The target is stringent starvation protein B from Cytomitobacter, possibly a single domain of it. In well-studied bacteria, this protein delivers tagged proteins to the ClpXP protease.

Target sequence: MQDYKKKLQEYLRLMVKDILRDITRSGLHGEQHFYIAFSTQHPNVLIPPEFKEKYPTSMTIVLQNDFENLQVFHQGFSVDLSFSGIKNKVSIPFNALTYITDPSVNFSLEFSPDLEEIKTEDDCEIKDNLIYFPSKNPYSAS

The starting binder is a 73-residue miniprotein: NPEAEKILKEALSSVRKGYSKPIVRAPVEFVYQNFGIKDKKSRKILKEVIKEAEKRGKYKLARFFKKFLEESQ

Predicted structure:
Amino acid sequence: MQDYKKKLQEYLRLMVKDILRDITRSGLHGEQHFYIAFSTQHPNVLIPPEFKEKYPTSMTIVLQNDFENLQVFHQGFSVDLSFSGIKNKVSIPFNALTYITDPSVNFSLEFSPDLEEIKTEDDCEIKDNLIYFPSKNPYSAS
Amino acid sequence: NPEAEKILKEALSSVRKGYSKPIVRAPVEFVYQNFGIKDKKSRKILKEVIKEAEKRGKYKLARFFKKFLEESQ
């Protein structure tokens, strides 16, 4: 085994995936709220260009009261968040995460982000996960 | 700004409870990103967070937050 730390990071990212799936199924419970920080330098992060300019290295979002359409993919998640009253879709690979916290129960995980671009051999995902991680950047296609 | 104050008070509670760095850092970063740390109440609360972090030996975290006070001025 060449790198136990890397393997642990992979399992912890799977835990984040499971946490987010639970939120899509049951919502947030009690005082639960999540701060999620990620590297904006990861090539598969999809955020409005103005946020990339404003947050050139990292960004923190919150999942609490004002989020919609949380979708969990094999390699990441997307969610609609309000920023200054404007709803914006953000897509974040799990490999881009730097931390996730729920202060209500003293929960935190820290990550070293992996900035390598996520690719498939045929640019296709295995179809047993029918929800593709976004392959088109909606902000660059304008 | 009452929303920023509420979030910063959460960070203050977390640092007083001895919670880990990300739990204290995340709310402060979120406030800085979305509101800045400009009004007197928010600046006072963040100064208290900084003092509590230093008291607990979290000097790198304290320096990181001091930068937000400087950059918001």
């Amino acid at each position: 085994m060449q790198d136990y730390k890397k393997k642990l990071q992979e399992y912890l990212r799977l835990m984040v995936k499971d946490i987010l799936r639970d939120i899509t199924r049951s919502g947030l419970h009690g005082e639960q709220h999540f701060y999620i920080a990620f590297s904006t330098q990861h090539p598969n992060v999809l955020i409005p260009p103005e946020f990339k300019e404003k947050y050139p290295t990292s960004m923190t979002i919150v999942l609490q009261n004002d989020f919609e359409n949380l979708q969990v993919f094999h390699q990441g998640f997307s969610v609609d968040l309000s920023f200054s009253g404007i709803k914006n879709k953000v897509s974040i690979p799990f490999n881009a995460l730097t931390y996730i916290t729920d202060p209500s129960v003293n929960f935190s995980l820290e990550f070293s982000p992996d900035l390598e671009e996520i690719k498939t051999e045929d640019d296709c995902e295995i179809k047993d996960n029918l929800i593709y991680f976004p392959s088109k950047n909606p902000y660059s296609a304008s | 700004n009452p929303e920023a104050e509420k979030i910063l008070k959460e960070a203050l509670s977390s640092v007083r409870k001895g919670y880990s760095k990300p739990i204290v850092r995340a709310p402060v970063e979120f406030v800085y990103q979305n509101f800045g740390i400009k009004d007197k109440k928010s600046r006072k609360i963040l100064k208290e967070v900084i003092k509590e972090a230093e008291k607990r030996g979290k000097y790198k975290l304290a320096r990181f937050f001091k930068k937000f006070l400087e950059e918001s001025q």

The site is mostly a surface of β-strands, carrying the target's Y35, M59, T60, V62, F83, Y99, I100, T101, N106, S108 and E110, with H33, Y55 and P103 on neighboring loops. The binder lays its second helix across this surface, with further contacts from E10 in its first helix and from loop residues Y19 and S20.

All structures here are computed, and every gain or loss in binding is a prediction that no experiment has checked. Each variant is made from the running best, initially the starting design, and compared with it.

## Variant 1: early in helix 2

P22V+I23S+P27F is expected to hurt binding. The variant cannot be placed reliably on the target, so its contacts are unknown. In the starting design, the binder's P22 lies against target Y99, S108 and E110, its I23 spans T101, P103 and N106 through S108, and its P27 meets Y35. A small, polar serine may be a poor substitute for I23, but the three mutations cannot be judged separately. None is kept.

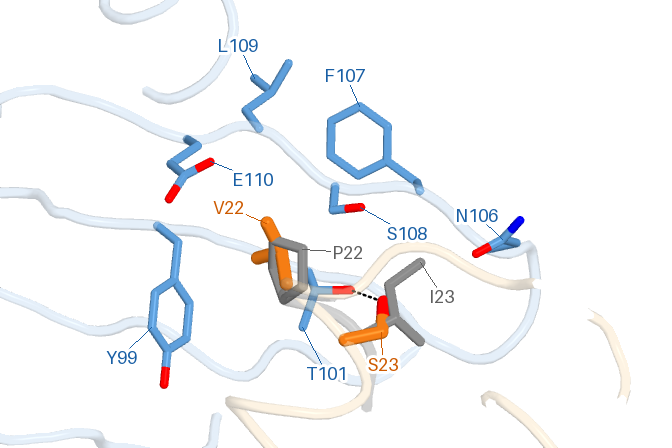
P22V and I23S near target Y99, T101, N106, S108 and E110, with old side chains in gray, new ones in orange and target residues in blue. Only one of the repeated predictions is pictured each time, with dashes for its possible hydrogen bonds; the description keeps to bonds found in a majority of the models.

## Variant 2: late in helix 2

With F30Y+N34E, predicted binding is stronger. The binder's Y30 keeps the contacts that phenylalanine made with target Y35 and V62, though not the one with I61. Its E34 rests against target F83, which asparagine only grazed. Tyrosine preserves the ring, while the longer glutamate may offer more surface to F83. Either could account for the gain, and both are carried forward.

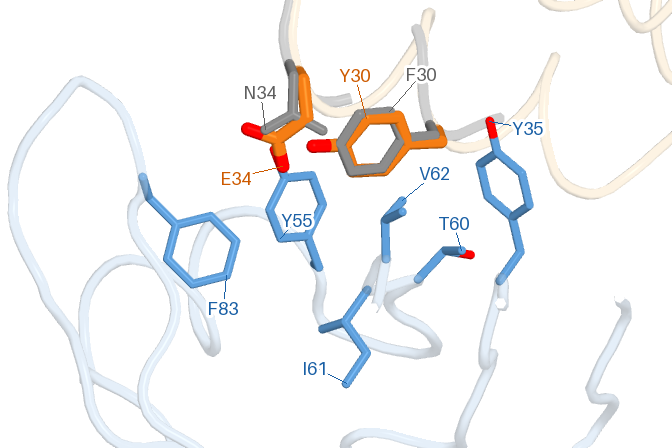
F30Y and N34E among target Y35, Y55, V62 and F83.

## Variant 3: positions 23, 27 and 29

I23V+P27Y+E29D outperforms the running best in silico. The binder's V23 still touches target T101, P103 and N106, but no longer F107 or S108. Y27 adds target P103 to the Y35 contact that proline made, and D29 hydrogen-bonds to target Y99 as glutamate did. Elsewhere, binder S20 gains a backbone hydrogen bond to N106, while E10 loses its bond to H33 and its contact with P103.

Aromatic rings often stack well against proline, and removing a proline from within a helix can steady it, so P27Y is a plausible contributor. Its share is not isolated, however. All three mutations are kept.

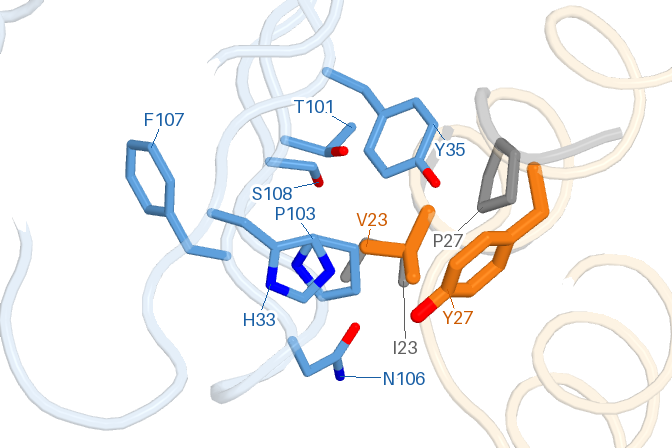
I23V and P27Y beside target Y35, T101, P103 and N106.

## Variant 4: charges at 30 and 34

Predicted binding weakens with Y30R+E34D. The binder's R30 retains contact with target Y35 and V62 and adds a hydrogen bond to Y35. The shorter D34 makes no lasting contact, whereas E34 lightly brushes Y55 and F83 in the running best. The cost of stripping water from a charge beside nonpolar V62 may outweigh the new bond, though the change at 34 could also matter. Y30 and E34 stay.

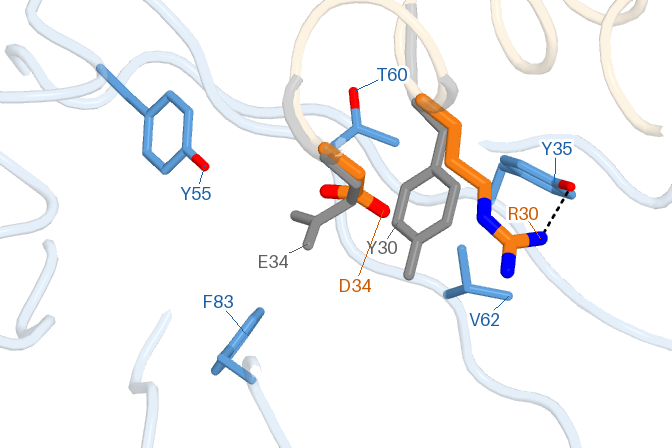
Y30R and E34D with target Y35, Y55, V62 and F83.

## Variant 5: rings at 25 and 27

R25Y+Y27H underperforms by a wide margin in silico. The binder's Y25 lies against target Y99 as arginine did, H27 meets Y35 and P103 as tyrosine did, and D29 even gains a hydrogen bond to target T60. These contacts do not explain the loss. Histidine's smaller, more polar ring or the removal of arginine's charge may be involved. The pair is discarded.

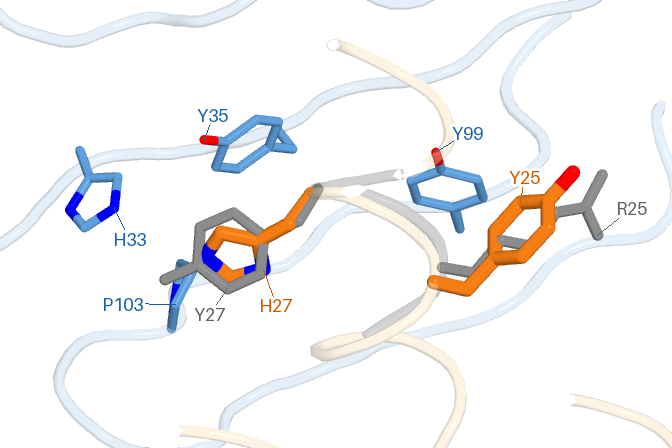
Y27H and R25Y near target Y35, Y99 and P103.

## Variant 6: positions 19 and 29

Y19M+D29E is expected to hurt. In the binder's loop, methionine touches target N106 just as tyrosine did. Glutamate, the original residue at 29, keeps the hydrogen bond to target Y99. With the partners unchanged, the cause is unclear, although a longer acid has more freedom to lose when it forms the same bond. The running best stands.

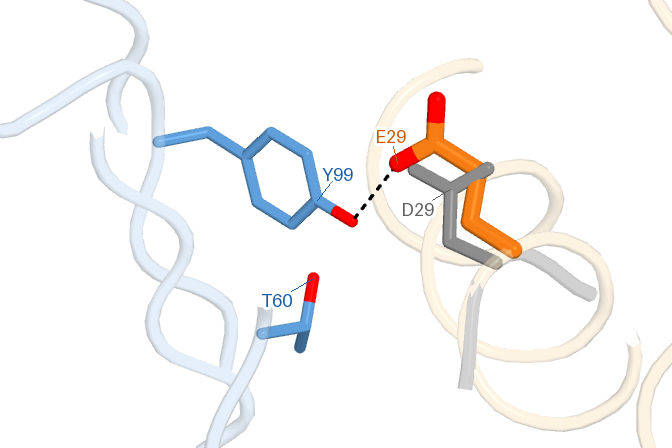
D29E next to target T60 and Y99.

## Variant 7: valine at 30

Y30V leaves predicted binding about the same. The binder's valine still meets target Y35 but trades V62 for T60, while binder Q33 stops resting against T60. A ring therefore seems dispensable here, and a smaller nonpolar side chain can serve. With no clear gain, Y30 is retained.

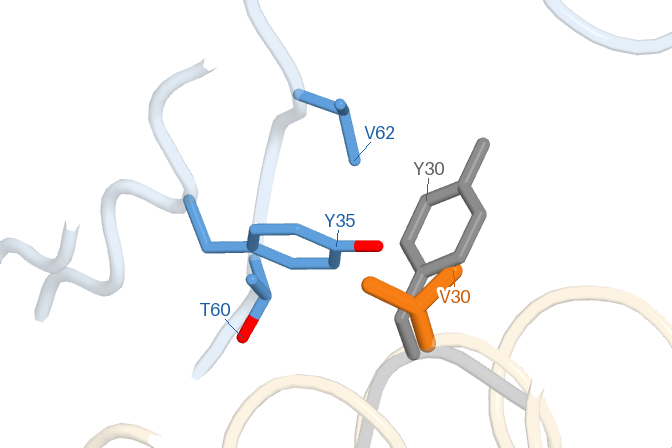
Y30V with target Y35, T60 and V62.

## Variant 8: positions 23, 25 and 33

For V23N+R25Y+Q33D, predicted binding is far weaker. No trustworthy bound arrangement emerges, so only the old contacts can be read. The binder's V23 touched target T101, P103 and N106, and R25 lay along Y99. Its Q33 nestled against Y55 and T60, with hydrogen bonds involving the backbone at both.

Asparagine puts a polar group where a nonpolar one sat, and aspartate is shorter than glutamine and lacks its side-chain hydrogen-bond donor. R25Y also appeared in variant 5, which raises suspicion without settling the blame. All three are dropped.

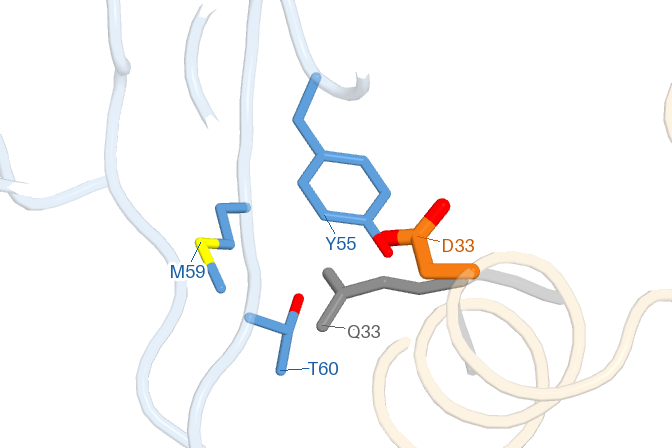
Q33D near target Y55, M59 and T60, with the variant laid onto the earlier design's pose.

## Variant 9: isoleucine at 22

P22I is expected to help greatly. In the running best, the binder's proline touches only target S108 and E110. Isoleucine keeps both and extends to Y99 and T101, while neighboring binder V23 gives up T101 and N106.

This single mutation can take the credit. Its branched hydrocarbon probably fills the space between the Y99 ring and T101 better than the compact proline, burying nonpolar surface. The variant becomes the running best.

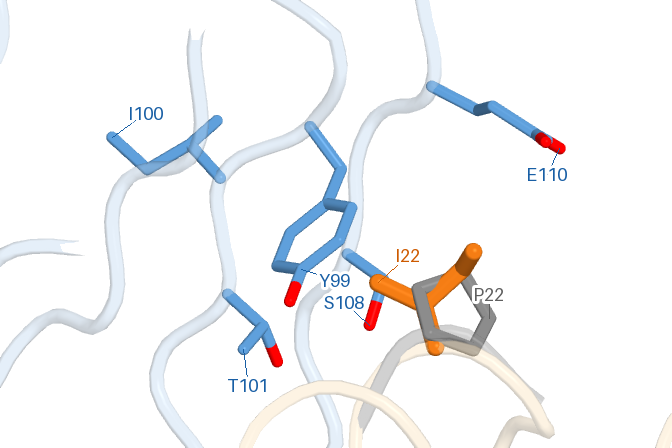
P22I among target Y99, T101, S108 and E110.

## Variant 10: the middle of helix 2

In silico, R25S+D29L+Y30E badly underperforms, and the modelled complex is too uncertain to interpret. Previously, the binder's R25 lay against target Y99, D29 hydrogen-bonded to that same tyrosine, and Y30 covered Y35 and V62. Serine has little reach, leucine's side chain cannot hydrogen-bond, and glutamate would bring a charge to a largely nonpolar patch. Any of these could be costly, and none is adopted.

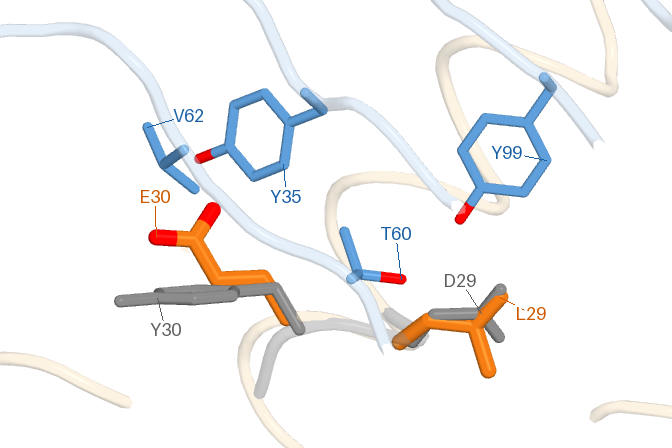
Y30E and D29L near target Y35, T60, V62 and Y99, with the variant laid onto the earlier design's pose.

## Variant 11: phenylalanine at 33

Q33F makes predicted binding much weaker. The binder's glutamine fitted against target Y55, M59 and T60, forming a backbone hydrogen bond with Y55 and another bond to the backbone of T60. Phenylalanine keeps only a contact with Y55.

An exposed stretch of strand backbone offers polar groups that an amide can pair with and a phenyl ring cannot. The position therefore appears to depend on well-placed hydrogen bonding more than on nonpolar bulk. Q33 remains.

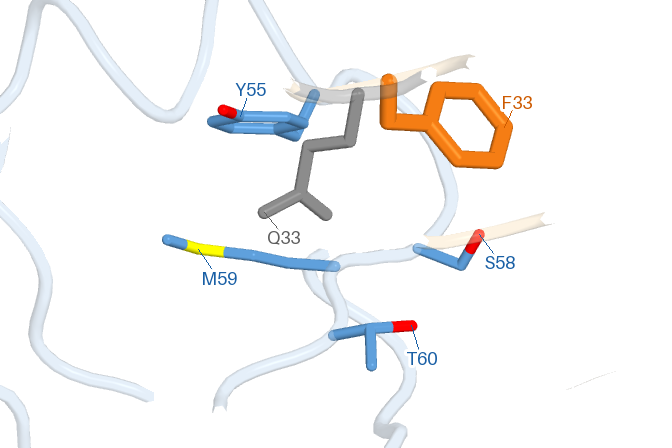
Q33F beside target Y55, M59 and T60.

## Variant 12: positions 35 and 49

F35Y+V49I has essentially no effect on predicted binding. Binder position 35 in helix 2 and position 49 in helix 3 make no sustained contact with the target, before or after. Conservative changes away from the interface would be expected to matter little, and these are not kept.

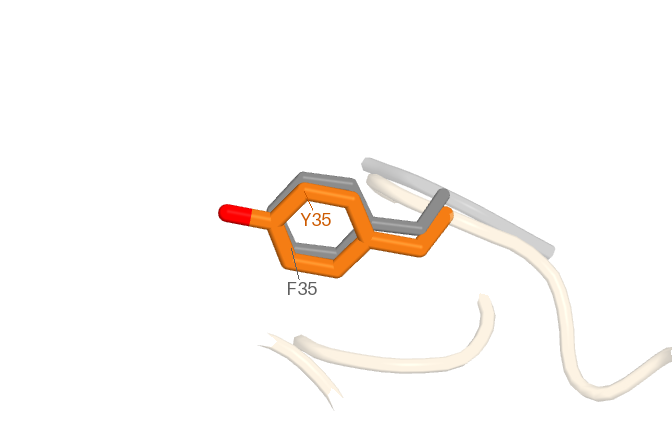
F35Y in the binder, with no target residue close enough to be drawn.

## Variant 13: methionine at 19

Y19M alone performs on a par with the running best in silico. Either side chain lets the binder's loop touch target N106, so the ring seems unnecessary. This points toward D29E as the liability in variant 6, with the caution that the earlier comparison preceded P22I. Y19 is left in place.

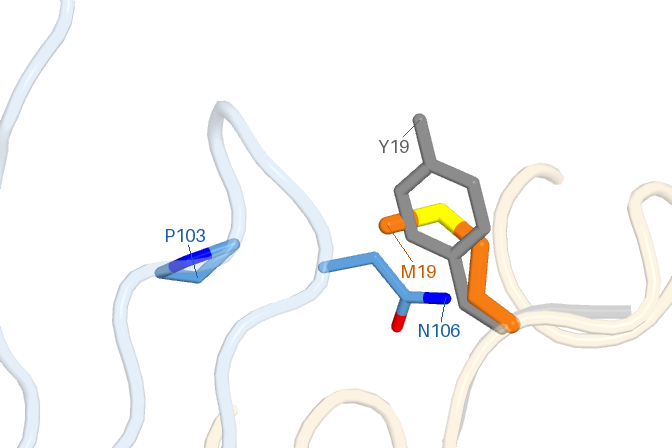
Y19M near target P103 and N106.

## Variant 14: positions 22 and 34

I22S+E34V is expected to hurt severely. The binder's S22 hydrogen-bonds to target E110 but abandons isoleucine's contacts with Y99, T101 and S108. V34 skims Y55 and no longer reaches F83.

The effects spread along the binder. S20 loses its hydrogen bond to target S108, and both R25 and D29 disengage from Y99. In exchange, S20 gains a bond to N106, and V23 regains T101 and N106. Losing the nonpolar bulk at 22 is the likelier cause, since E34 was only marginally engaged, but the pair does not prove it. Both mutations are set aside.

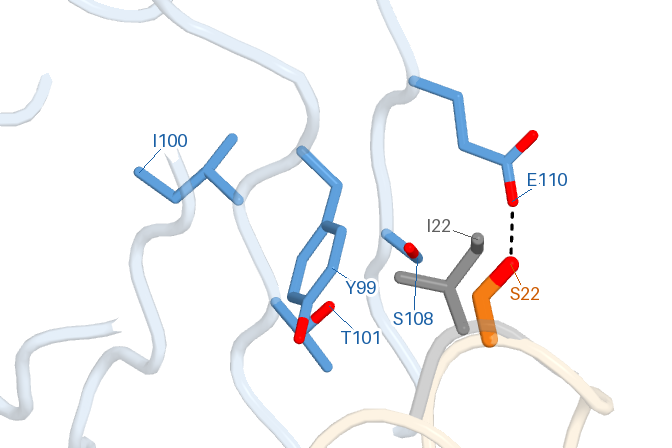
I22S with target Y99, T101, S108 and E110.

## Variant 15: arginine at 22

Predicted binding is far weaker with I22R. The binder's arginine forms a salt bridge with target E110 and still touches Y99, but loses T101 and S108. As in variant 14, binder V23 returns to T101 and N106, S20 loses its bond to S108, and R25 and D29 let go of Y99.

The recurrence suggests that isoleucine helps seat the surrounding segment as well as making its own contacts. A salt bridge, which must compete with water, apparently cannot replace that fit. I22 is retained.

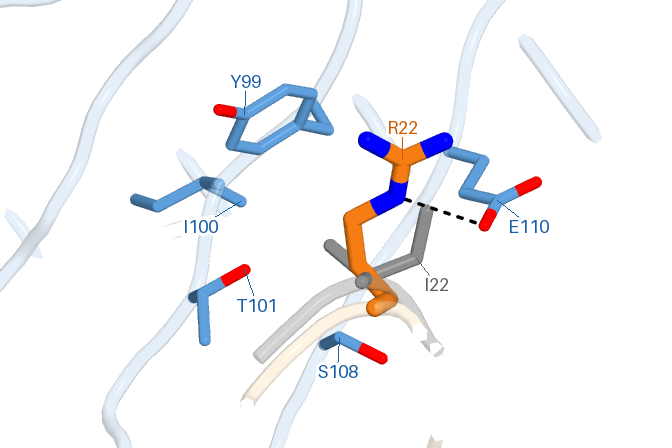
I22R among target Y99, T101, S108 and E110.

## Variant 16: two loop positions

Y19M+D39G brings no appreciable change in predicted binding. The binder's M19 now touches target P103 as well as N106, while position 39 has no steady partner as either aspartate or glycine. The added contact yields no evident benefit, consistent with position 19 being tolerant. Neither mutation is carried forward.

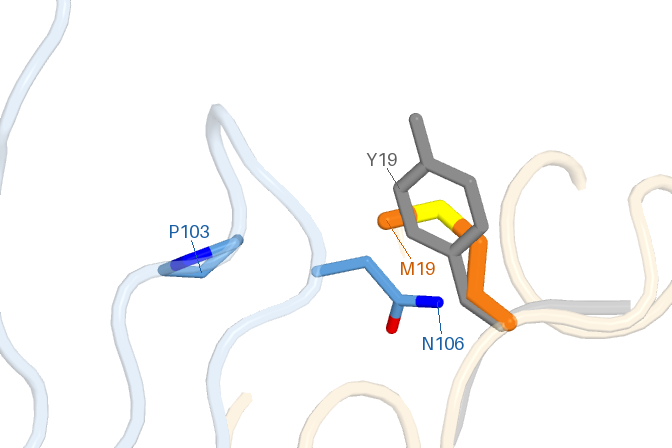
Y19M alongside target P103 and N106.

## The resulting design

The best design overall is variant 9, which carries P22I+I23V+P27Y+E29D+F30Y+N34E. Its predicted binding is far stronger than that of the starting design, and its interface is modelled with confidence.

Final sequence: NPEAEKILKEALSSVRKGYSKIVVRAYVDYVYQEFGIKDKKSRKILKEVIKEAEKRGKYKLARFFKKFLEESQ

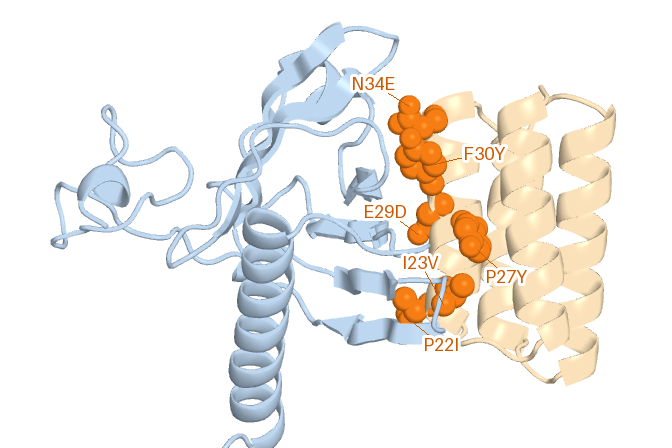
The whole final complex, with the target in pale blue, the binder in pale orange and the side chains that differ from the start as orange spheres.

## What this target wants from a binder

The predictions favor a helix that lays nonpolar side chains across the target's strands and pairs with selected polar groups. The clearest preferences are at binder positions 22 and 33. Position 22 favors isoleucine, fitted among target Y99, T101, S108 and E110. Position 33 favors glutamine, whose amide can bond to the backbone of target T60 while lying beside Y55 and M59.

Between them, the favored arrangement has valine at 23 against target P103, alanine at 26 against Y35 and Y99, and tyrosine at 27 against Y35 and P103. R25 and D29 both engage target Y99, with tentative support for aspartate over glutamate, and loop residue S20 bonds to N106 and S108. These choices are less certain, having been changed only in groups or not at all. Position 30 accepts tyrosine or valine against target Y35, position 19 accepts tyrosine or methionine, and E34 is peripheral.

The predictions argue against arginine at 22 and phenylalanine at 33. On the weaker evidence of combined mutations, they also disfavor small polar residues at 22 or 23, charges at 30, and replacing R25 or putting histidine at 27. A new hydrogen bond or salt bridge is not expected to help here if it comes at the expense of a close nonpolar fit.